Antibody Fv variants against a Propionibacteriaceae toxin

The target is a toxin from Propionibacteriaceae, possibly a single domain of it.

Target sequence: MHVEFEFKSSAFRHGCCAEDIEAAWRQWLTDFIEGDHPVKVIRLGFDQAGRLLEIGAHTLEDEGRVIVFHAMPARKRYTDAI

Starting Fv, numbered sequentially along each chain: VH: QVQLQESGPGLVKPSETLSLTCTVSGFTGEFYNDHWVRQAPGKGLEWLGVIWSDGYTDYNTPFTSRLTISVDTSKNQFSLKLSSVTAADTAVYYCARADEEGDIHWGQGTLVTVSS VL: EIVLTQSPDFQSVTPKEKVTITCRASQSIIEALHWYQQKPDQSPKLLIKHATELESGIPSRFSGSGSGTDFTLTINSLEAEDAATYYCQQVYSSPRTFGQGTKLEIK

Modelled complex:
């Protein structure tokens, strides 16, 4: 299934590039669900260089869309939860 | 008030290593990413690379074999080493820090001349 | 690597005029573009983040627009102090390239 990425400007706040975010989203390790209006996913995944990123997004499965609002190197609270 | 200051030798001989340190004051954030940018005299800006506060680096392609960026979070410092320099590396070197709000703080720049 | 092409390279401008500077990306960068101002012998100063977000402390006469490949920096009523070189930078992919610059001078 092809994923359509949409980025909010907040996704770039911590310096991650869009192509690294897309790669980490596709090469994912685990998801955490952190809300229900709308559903919010925190995904841990590996970018092309093998760096573990945490990515916050709203997913619209009916439309195959991923709306990224957060990305950064994975913080300890998430890496400790694996 | 966040301030960045570049320091290091202003003159470097060809084939040697250019070494600069950026010292950050007035900053207390835990998450940031630090950049080096240079500008040859009369020319435009050239991005060299970035290091995040966790130590991860990403370098501009022509520099991947010669450039090392390091961070010392306990001293609030980050550094640049560029090996095997030539006259083409003569430039004003700027350090910059992006904070966790995405605001970018720049140093004043330091001229490094590569000459025999 | 993504190439950013600015237009014009140079412009002689009159105070109080509306000035526009364009930046064209060689591929879509969504809204991942910053605008910088650089005055002679000074470091770059961030004006606009992510195509449209005015940086804190920047006068409201500055604005940014565009997405995808075509971006515009607008100075609505030019002040003499706005004489500078302006750069766009993409932060979509590595390396985080700059445009070649646009120099504004006062007539």
């Amino acid at each position: 299934m092809h994923v359509e990425f949409e980025f909010k400007s907040s996704a770039f706040r911590h310096g991650c590039c869009a192509e690294d975010i897309e790669a980490a989203w596709r090469q994912w390790l685990t998801d955490f669900i952190e809300g229900d209006h709308p559903v919010k996913v925190i995904r841990l995944g590996f970018d092309q260089a093998g760096r573990l990123l945490e990515i916050g997004a709203h997913t619209l499965e009916d439309e195959g869309r991923v709306i990224v609002f957060h990305a950064m190197p994975a913080r300890k609270r998430y890496t400790d939860a694996i | 008030q966040v301030q960045l200051q570049e320091s290091g030798p202003g003159l470097v001989k060809p084939s040697e290593t250019l070494s600069l340190t950026c010292t950050v004051s007035g900053f207390t954030g835990e998450f940031y990413n630090d950049h080096w940018v240079r500008q040859a005299p009369g020319k435009g800006l050239e991005w060299l690379g970035v290091i995040w506060s966790d130590g991860y680096t990403d370098y501009n392609t022509p520099f991947t074999s010669r450039l090392t960026i390091s961070v010392d979070t306990s001293k609030n410092q980050f550094s640049l080493k560029l090996s095997s320099v030539t006259a083409a590396d003569t430039a004003v070197y700027y350090c910059a820090r992006a904070d966790e709000e995405g605001d970018i703080h720049w140093g004043q720049g330091t001229l490094v001349t590569v000459s025999s | 690597e993504i190439v950013l092409t600015q237009s014009p390279d140079f412009q002689s401008v009159t105070p109080k005029e509306k000035v526009t500077i364009t930046c064209r990306a060689s591929q879509s960068i969504i809204e991942a573009l910053h605008w910088y101002q650089q005055k002679p012998d000074q470091s770059p100063k961030l004006l606009i983040k992510h195509a449209t977000e005015l940086e804190s402390g920047i006068p409201s006469r500055f604005s940014g627009s565009g997405s995808g490949t075509d971006f515009t920096l607008t100075i609505n009523s030019l002040e003499a102090e706005d004489a500078a070189t302006y750069y766009c930078q993409q932060v979509y992919s590595s390396p985080r390239t700059f445009g070649q610059g646009t120099k504004l001078e006062i007539k």

All structures and binding outcomes here are computed predictions, not measurements.

Design 1 is heavy G102W, at a CDR-H3 glycine that only grazes target R13. The variant is predicted to be a far weaker binder than the starting Fv, which serves as the reference. No reliable bound structure emerges. The site may lack room for an indole, or the loop may need glycine's flexibility.

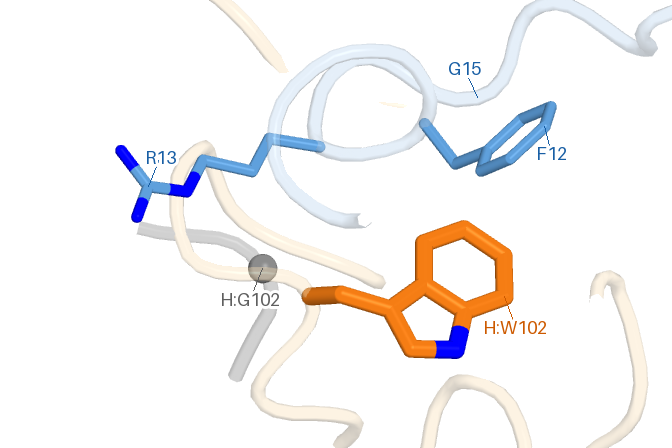
Heavy G102W near target F12, R13 and G15, with the old side chain gray, the new one orange and target residues blue. Each close-up shows one of several predicted models, with close polar atoms joined by dashes; a bond that most other predictions lack is treated as absent in the text.

Design 2 is heavy W52R. This CDR-H2 tryptophan hydrogen-bonds to the target H14 backbone and lies against target G15, R51 and P73. The prediction classes the edit as strongly affinity-reducing. The Fv cannot be placed with confidence, plausibly because arginine removes a broad packing surface and brings positive charge near target R51.

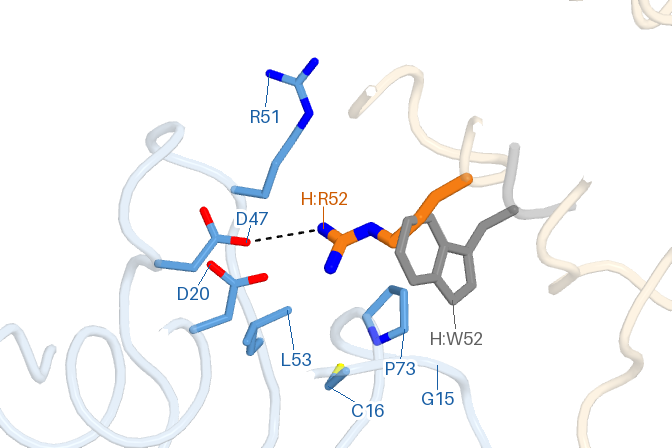
Heavy W52R with target G15, R51 and P73.

Design 3, heavy W52I, replaces the same ring beside target H14, G15, R51 and P73. Introducing it impairs modelled binding. Isoleucine keeps only the target G15 contact, and heavy N33 loses its bond to target H14, although heavy E100 now engages that histidine. Hydrophobicity alone seems a poor substitute for the indole's reach.

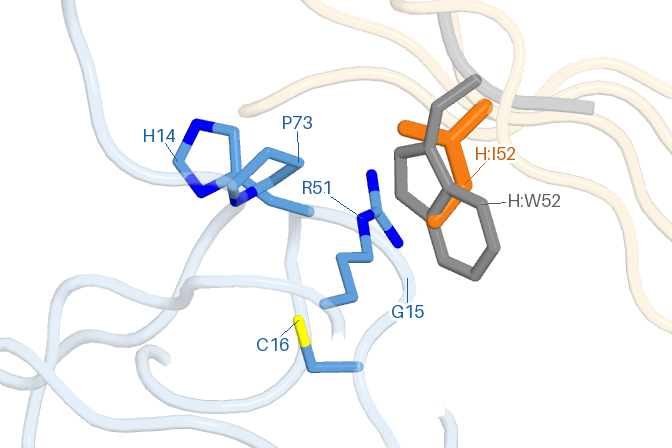
Heavy W52I with target H14, G15, R51 and P73.

Design 4 is heavy Y56D+D99W. Heavy Y56 in CDR-H2 rests on target R51, and heavy D99 in CDR-H3 brushes target R13. The variant is expected to bind far worse. Its binding geometry is unresolved, so lost aromatic packing and added bulk in CDR-H3 both remain possible causes.

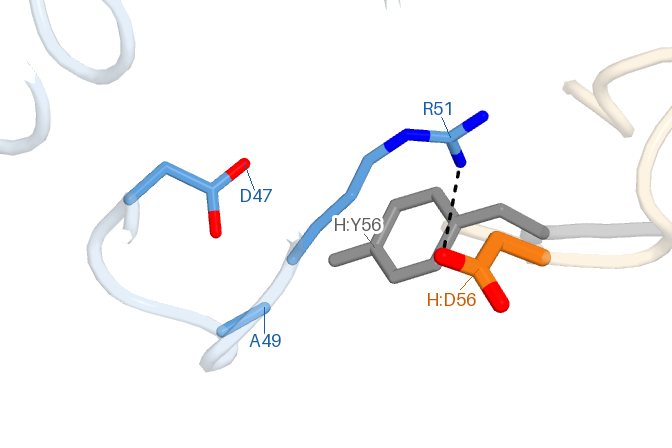
Heavy Y56D with target D47, A49 and R51.

Design 5 is light R96S, at a CDR-L3 arginine that hydrogen-bonds to the target G15 backbone. Computed binding moves downward from the reference. Serine makes no lasting target contact, probably because it is too short. Heavy W52 also loses its bond to target H14, and new contacts from heavy W52 to target C16 and heavy G102 to target R13 do not compensate.

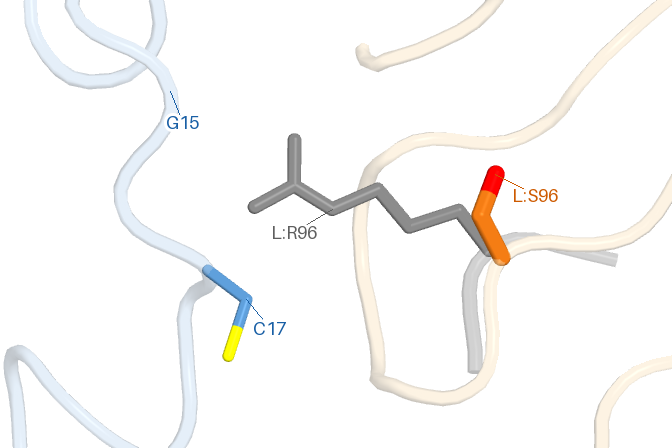
Light R96S with target G15 and C17.

Design 6 is heavy F31D+W52L. Heavy F31 in CDR-H1 leans on target M72 and R75, while heavy W52 spans target H14, G15, R51 and P73. This variant is a far weaker binder in the prediction, and it yields no trustworthy complex. Losing the tryptophan could suffice, given the earlier replacements, but the edits are not separated.

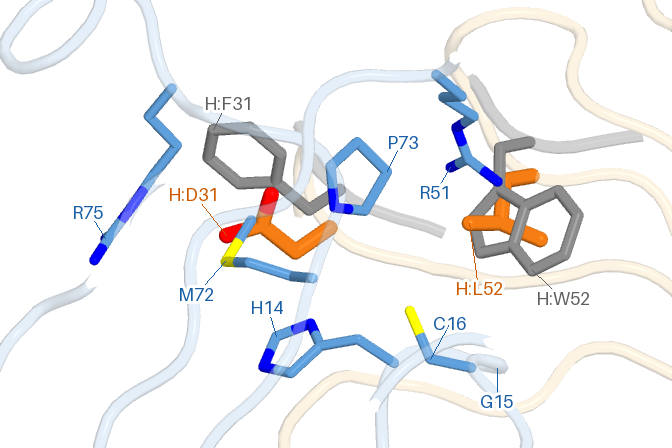
Heavy F31D+W52L with target H14, R51, M72 and R75.

Design 7 is heavy D99G + light Y92P. Heavy D99 hardly reaches target R13; light Y92 in CDR-L3 contacts target A18 and shares a backbone hydrogen bond with it. The pair is classed as sharply reducing predicted affinity. No dependable structure results. Proline lacks an amide hydrogen and could disrupt the backbone pairing, while glycine could loosen CDR-H3.

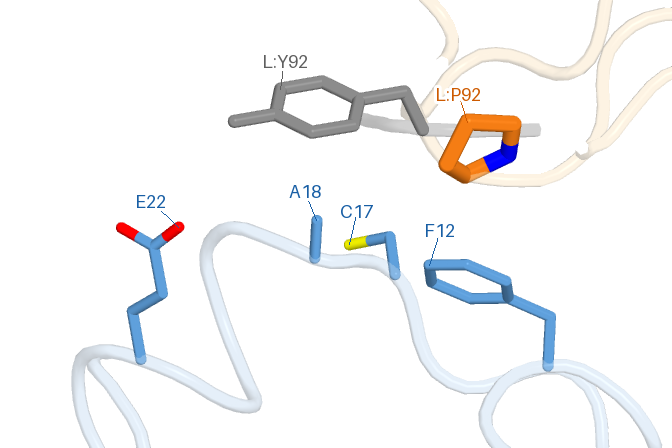
Light Y92P with target F12, C17 and A18.

Design 8 is heavy D58Q + light Y92F. Heavy D58 in CDR-H2 has no persistent target contact, and light Y92 pairs with target A18. Together the edits improve predicted binding, and both enter the reference. Heavy Q58 hydrogen-bonds to target D20, while light F92 preserves the target A18 contacts. Replacing an acid with a neutral donor near a target acid is a plausible benefit, though neither edit is tested alone.

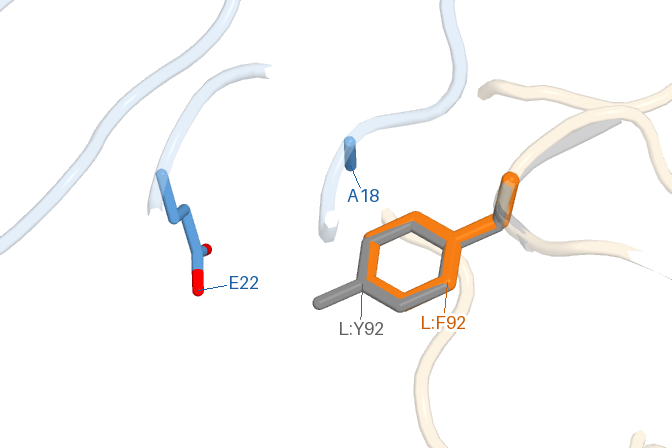
Light Y92F with target A18 and E22.

Design 9 is heavy N33Q + light H50Q. Heavy N33 in CDR-H1 bonds to the target H14 backbone, and light H50 in CDR-L2 sits against target S9. The variant is modelled to bind far worse. Both glutamines retain those contacts, and the heavy E100 backbone gains a bond to target H14. Target R13 forms a salt bridge with light E53 but also approaches the like-charged light K49. These mixed changes do not clearly explain the drop.

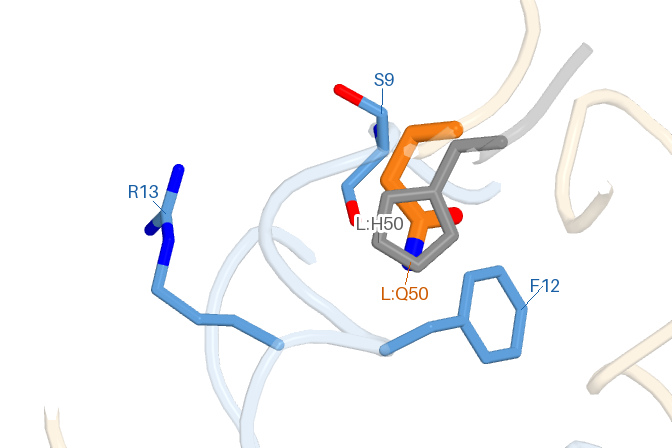
Light H50Q with target S9, F12 and R13.

Design 10 is heavy Y56L + light S94N. Heavy Y56 covers target A49 and R51, and light S94 in CDR-L3 skims target C17. Predicted binding moves steeply downward, and the docking is uncertain. Both designs that replace heavy Y56 fare badly, suggesting that its ring matters, but each carries another edit.

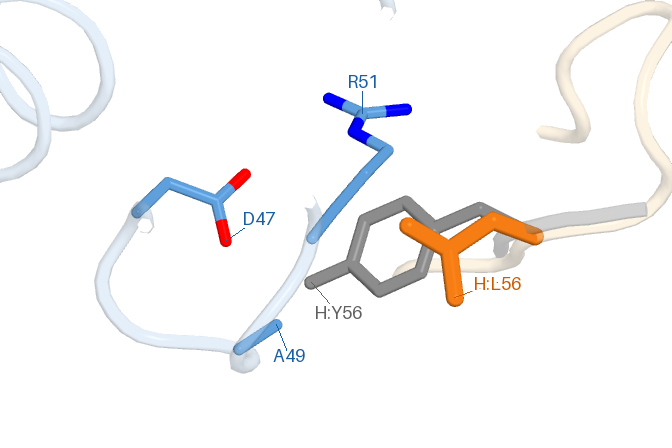
Heavy Y56L with target D47, A49 and R51.

Design 11 is heavy N33Q+E100D. The asparagine bonds to the target H14 backbone, and the CDR-H3 glutamate lightly touches target R13 and H14. The variant is computed to be a much weaker binder than the reference. Heavy Q33 keeps the bond and adds packing against target H14, while heavy D100 stays marginal, so the contacts leave the loss unexplained. The edit shared with design 9 casts suspicion on the longer amide.

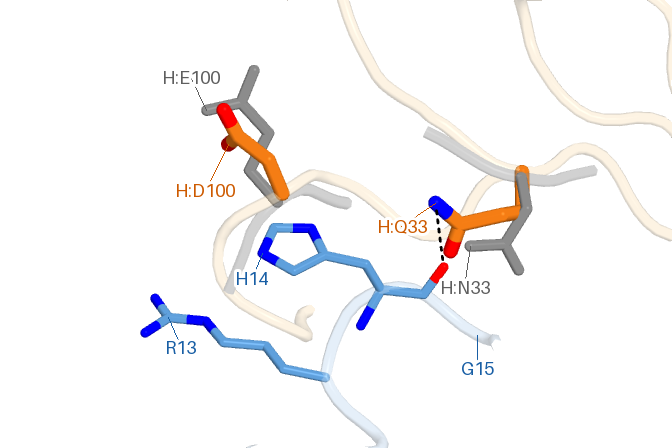
Heavy N33Q+E100D with target R13, H14 and G15.

Design 12 is heavy F31Y, at the ring that meets target M72 and R75. The predicted class is affinity-neutral, and the reference stands. Tyrosine packs the same way, so its hydroxyl appears tolerated. Light S93 and S94 gain hydrogen bonds to target E19 without evident benefit.

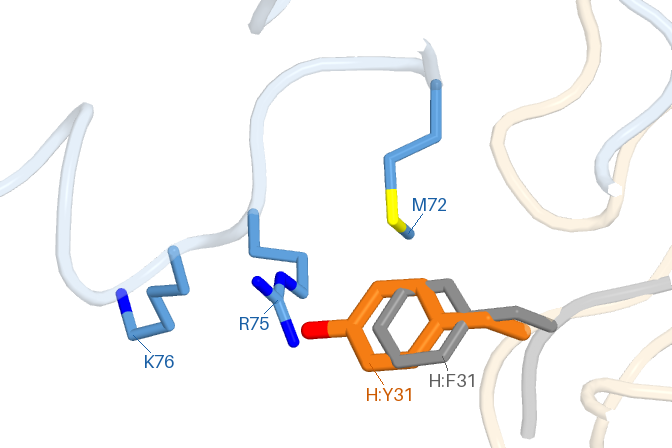
Heavy F31Y with target M72, R75 and K76.

Design 13 is heavy A98L+E100H, both in CDR-H3. The alanine has no regular target partner, and the glutamate grazes target R13 and H14. Introducing the pair improves modelled binding, and this becomes the reference. Heavy L98 and H100 both pack against target H14; heavy H100 also bonds to it through its own backbone and touches target M72. Light F92 reaches target F7, and light S93 and S94 bond to target E19, while heavy W52 loses its hydrogen bond. Fuller burial of target H14 may underlie the gain.

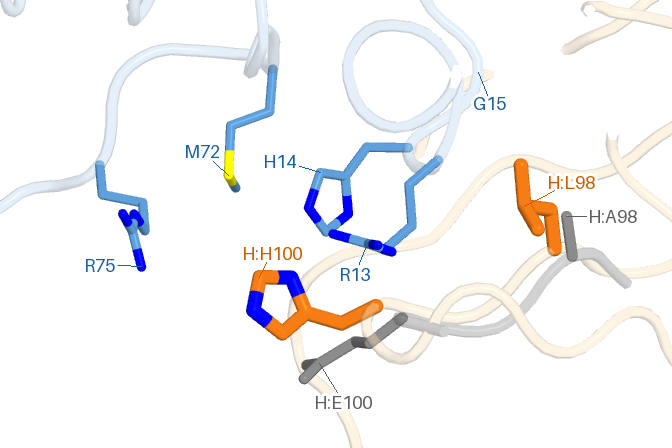
Heavy A98L+E100H with target R13, H14 and M72.

Design 14 is light R96Y, replacing the arginine bonded to the target G15 backbone. The variant is predicted to bind far worse. Tyrosine keeps that bond and touches target C17, but the contacts of light F92 with target F7 and light S94 with target E19 disappear. Target D20 switches its bond from heavy Q58 to heavy Y56. Taken with the serine result, this suggests that arginine's charge or shape matters beyond the hydrogen bond.

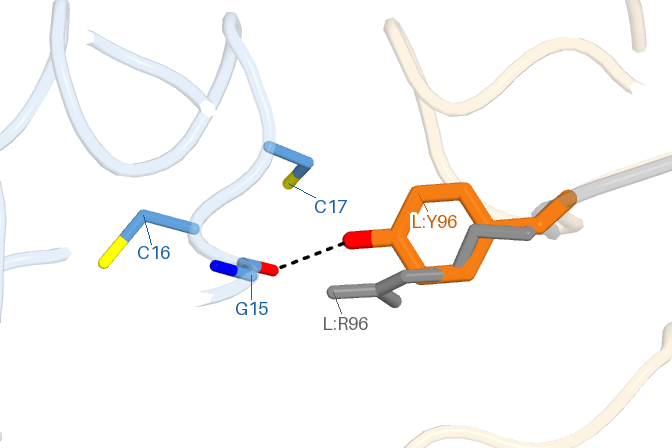
Light R96Y with target G15, C16 and C17.

Design 15 is heavy F31N+H100E. Heavy F31 contacts target M72 and R75, and heavy H100 contacts target H14 and M72. Computed binding moves neither clearly up nor down, so the reference is kept. Heavy N31 loses touch with the target, and heavy E100 retains only the backbone bond to target H14. Packing around target M72 thus looks dispensable, which points indirectly to heavy L98 as the useful edit in design 13.

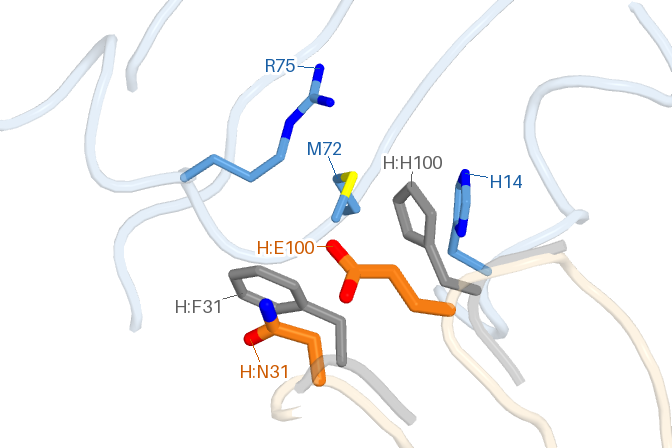
Heavy F31N+H100E with target H14, M72 and R75.

Design 16 is light I30Y, at a CDR-L1 isoleucine set against target F7 and F12. The variant is predicted to be a stronger binder and becomes the reference. Tyrosine hydrogen-bonds to the target F5 backbone and lies along target E6 and F7, while heavy Y56 gains a bond to target D20. The ring may suit this strand, or removing isoleucine may itself help.

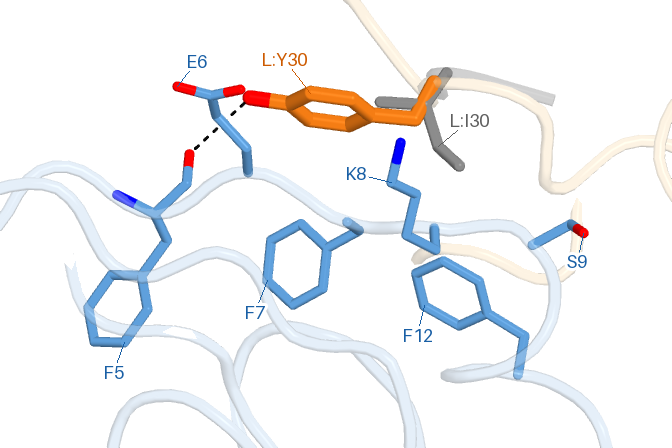
Light I30Y with target F5, E6, F7 and F12.

Design 17 is light Y30P, replacing the tyrosine that engages target F5, E6 and F7. The edit is classed as about neutral for predicted affinity and is not carried forward. Proline touches only target F7. Tyrosine's extra contacts therefore do not by themselves explain the previous gain; both residues may simply fit this loop better than isoleucine.

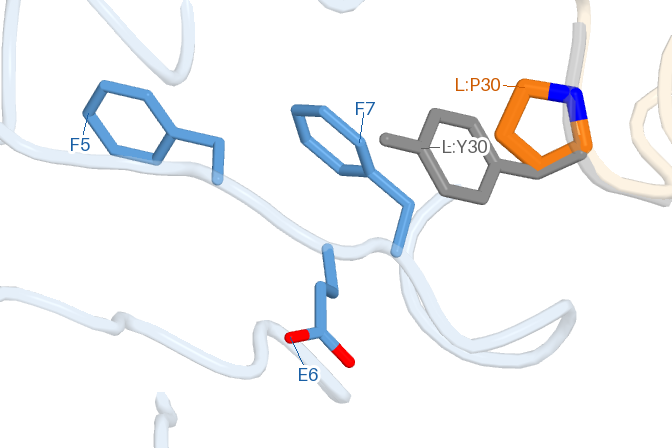
Light Y30P with target F5, E6 and F7.

The best overall is design 16, which carries heavy D58Q+A98L+E100H and light I30Y+Y92F. Its interface is modelled with confidence, and it is predicted to bind far better than the start.

Final sequence: VH: QVQLQESGPGLVKPSETLSLTCTVSGFTGEFYNDHWVRQAPGKGLEWLGVIWSDGYTQYNTPFTSRLTISVDTSKNQFSLKLSSVTAADTAVYYCARLDHEGDIHWGQGTLVTVSS VL: EIVLTQSPDFQSVTPKEKVTITCRASQSIYEALHWYQQKPDQSPKLLIKHATELESGIPSRFSGSGSGTDFTLTINSLEAEDAATYYCQQVFSSPRTFGQGTKLEIK

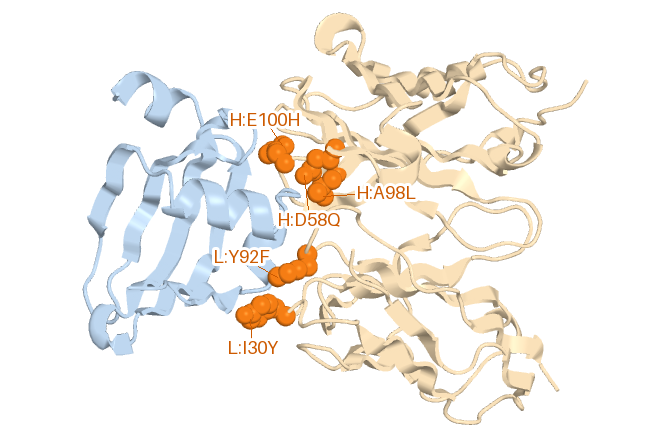
The final complex, with the target pale blue, the binder pale orange and side chains that differ from the start as orange spheres.

The predictions favor a binder that surrounds the target's H14–C16 loop. That means a broad tryptophan at heavy 52, a short amide at heavy 33 and arginine at light 96 to bond with the loop's backbone, and probably a hydrophobic leucine at heavy 98 against target H14. Nearby, the favored design has aromatic heavy Y56 on target A49 and R51 and neutral heavy Q58 facing target D20. Heavy D54 forms a salt bridge with target R51, though it is never varied.

On the light chain, the predictions favor an aromatic residue at 92 whose backbone pairs with target A18, and tyrosine or proline over isoleucine at 30, beside target F7. Heavy 31 and 100 appear tolerant. The predictions disfavor replacing heavy W52 or light R96, and placing tryptophan at heavy 102. On the less certain evidence of paired edits, they also disfavor lengthening heavy N33, replacing heavy Y56 or D99, and putting proline at light 92.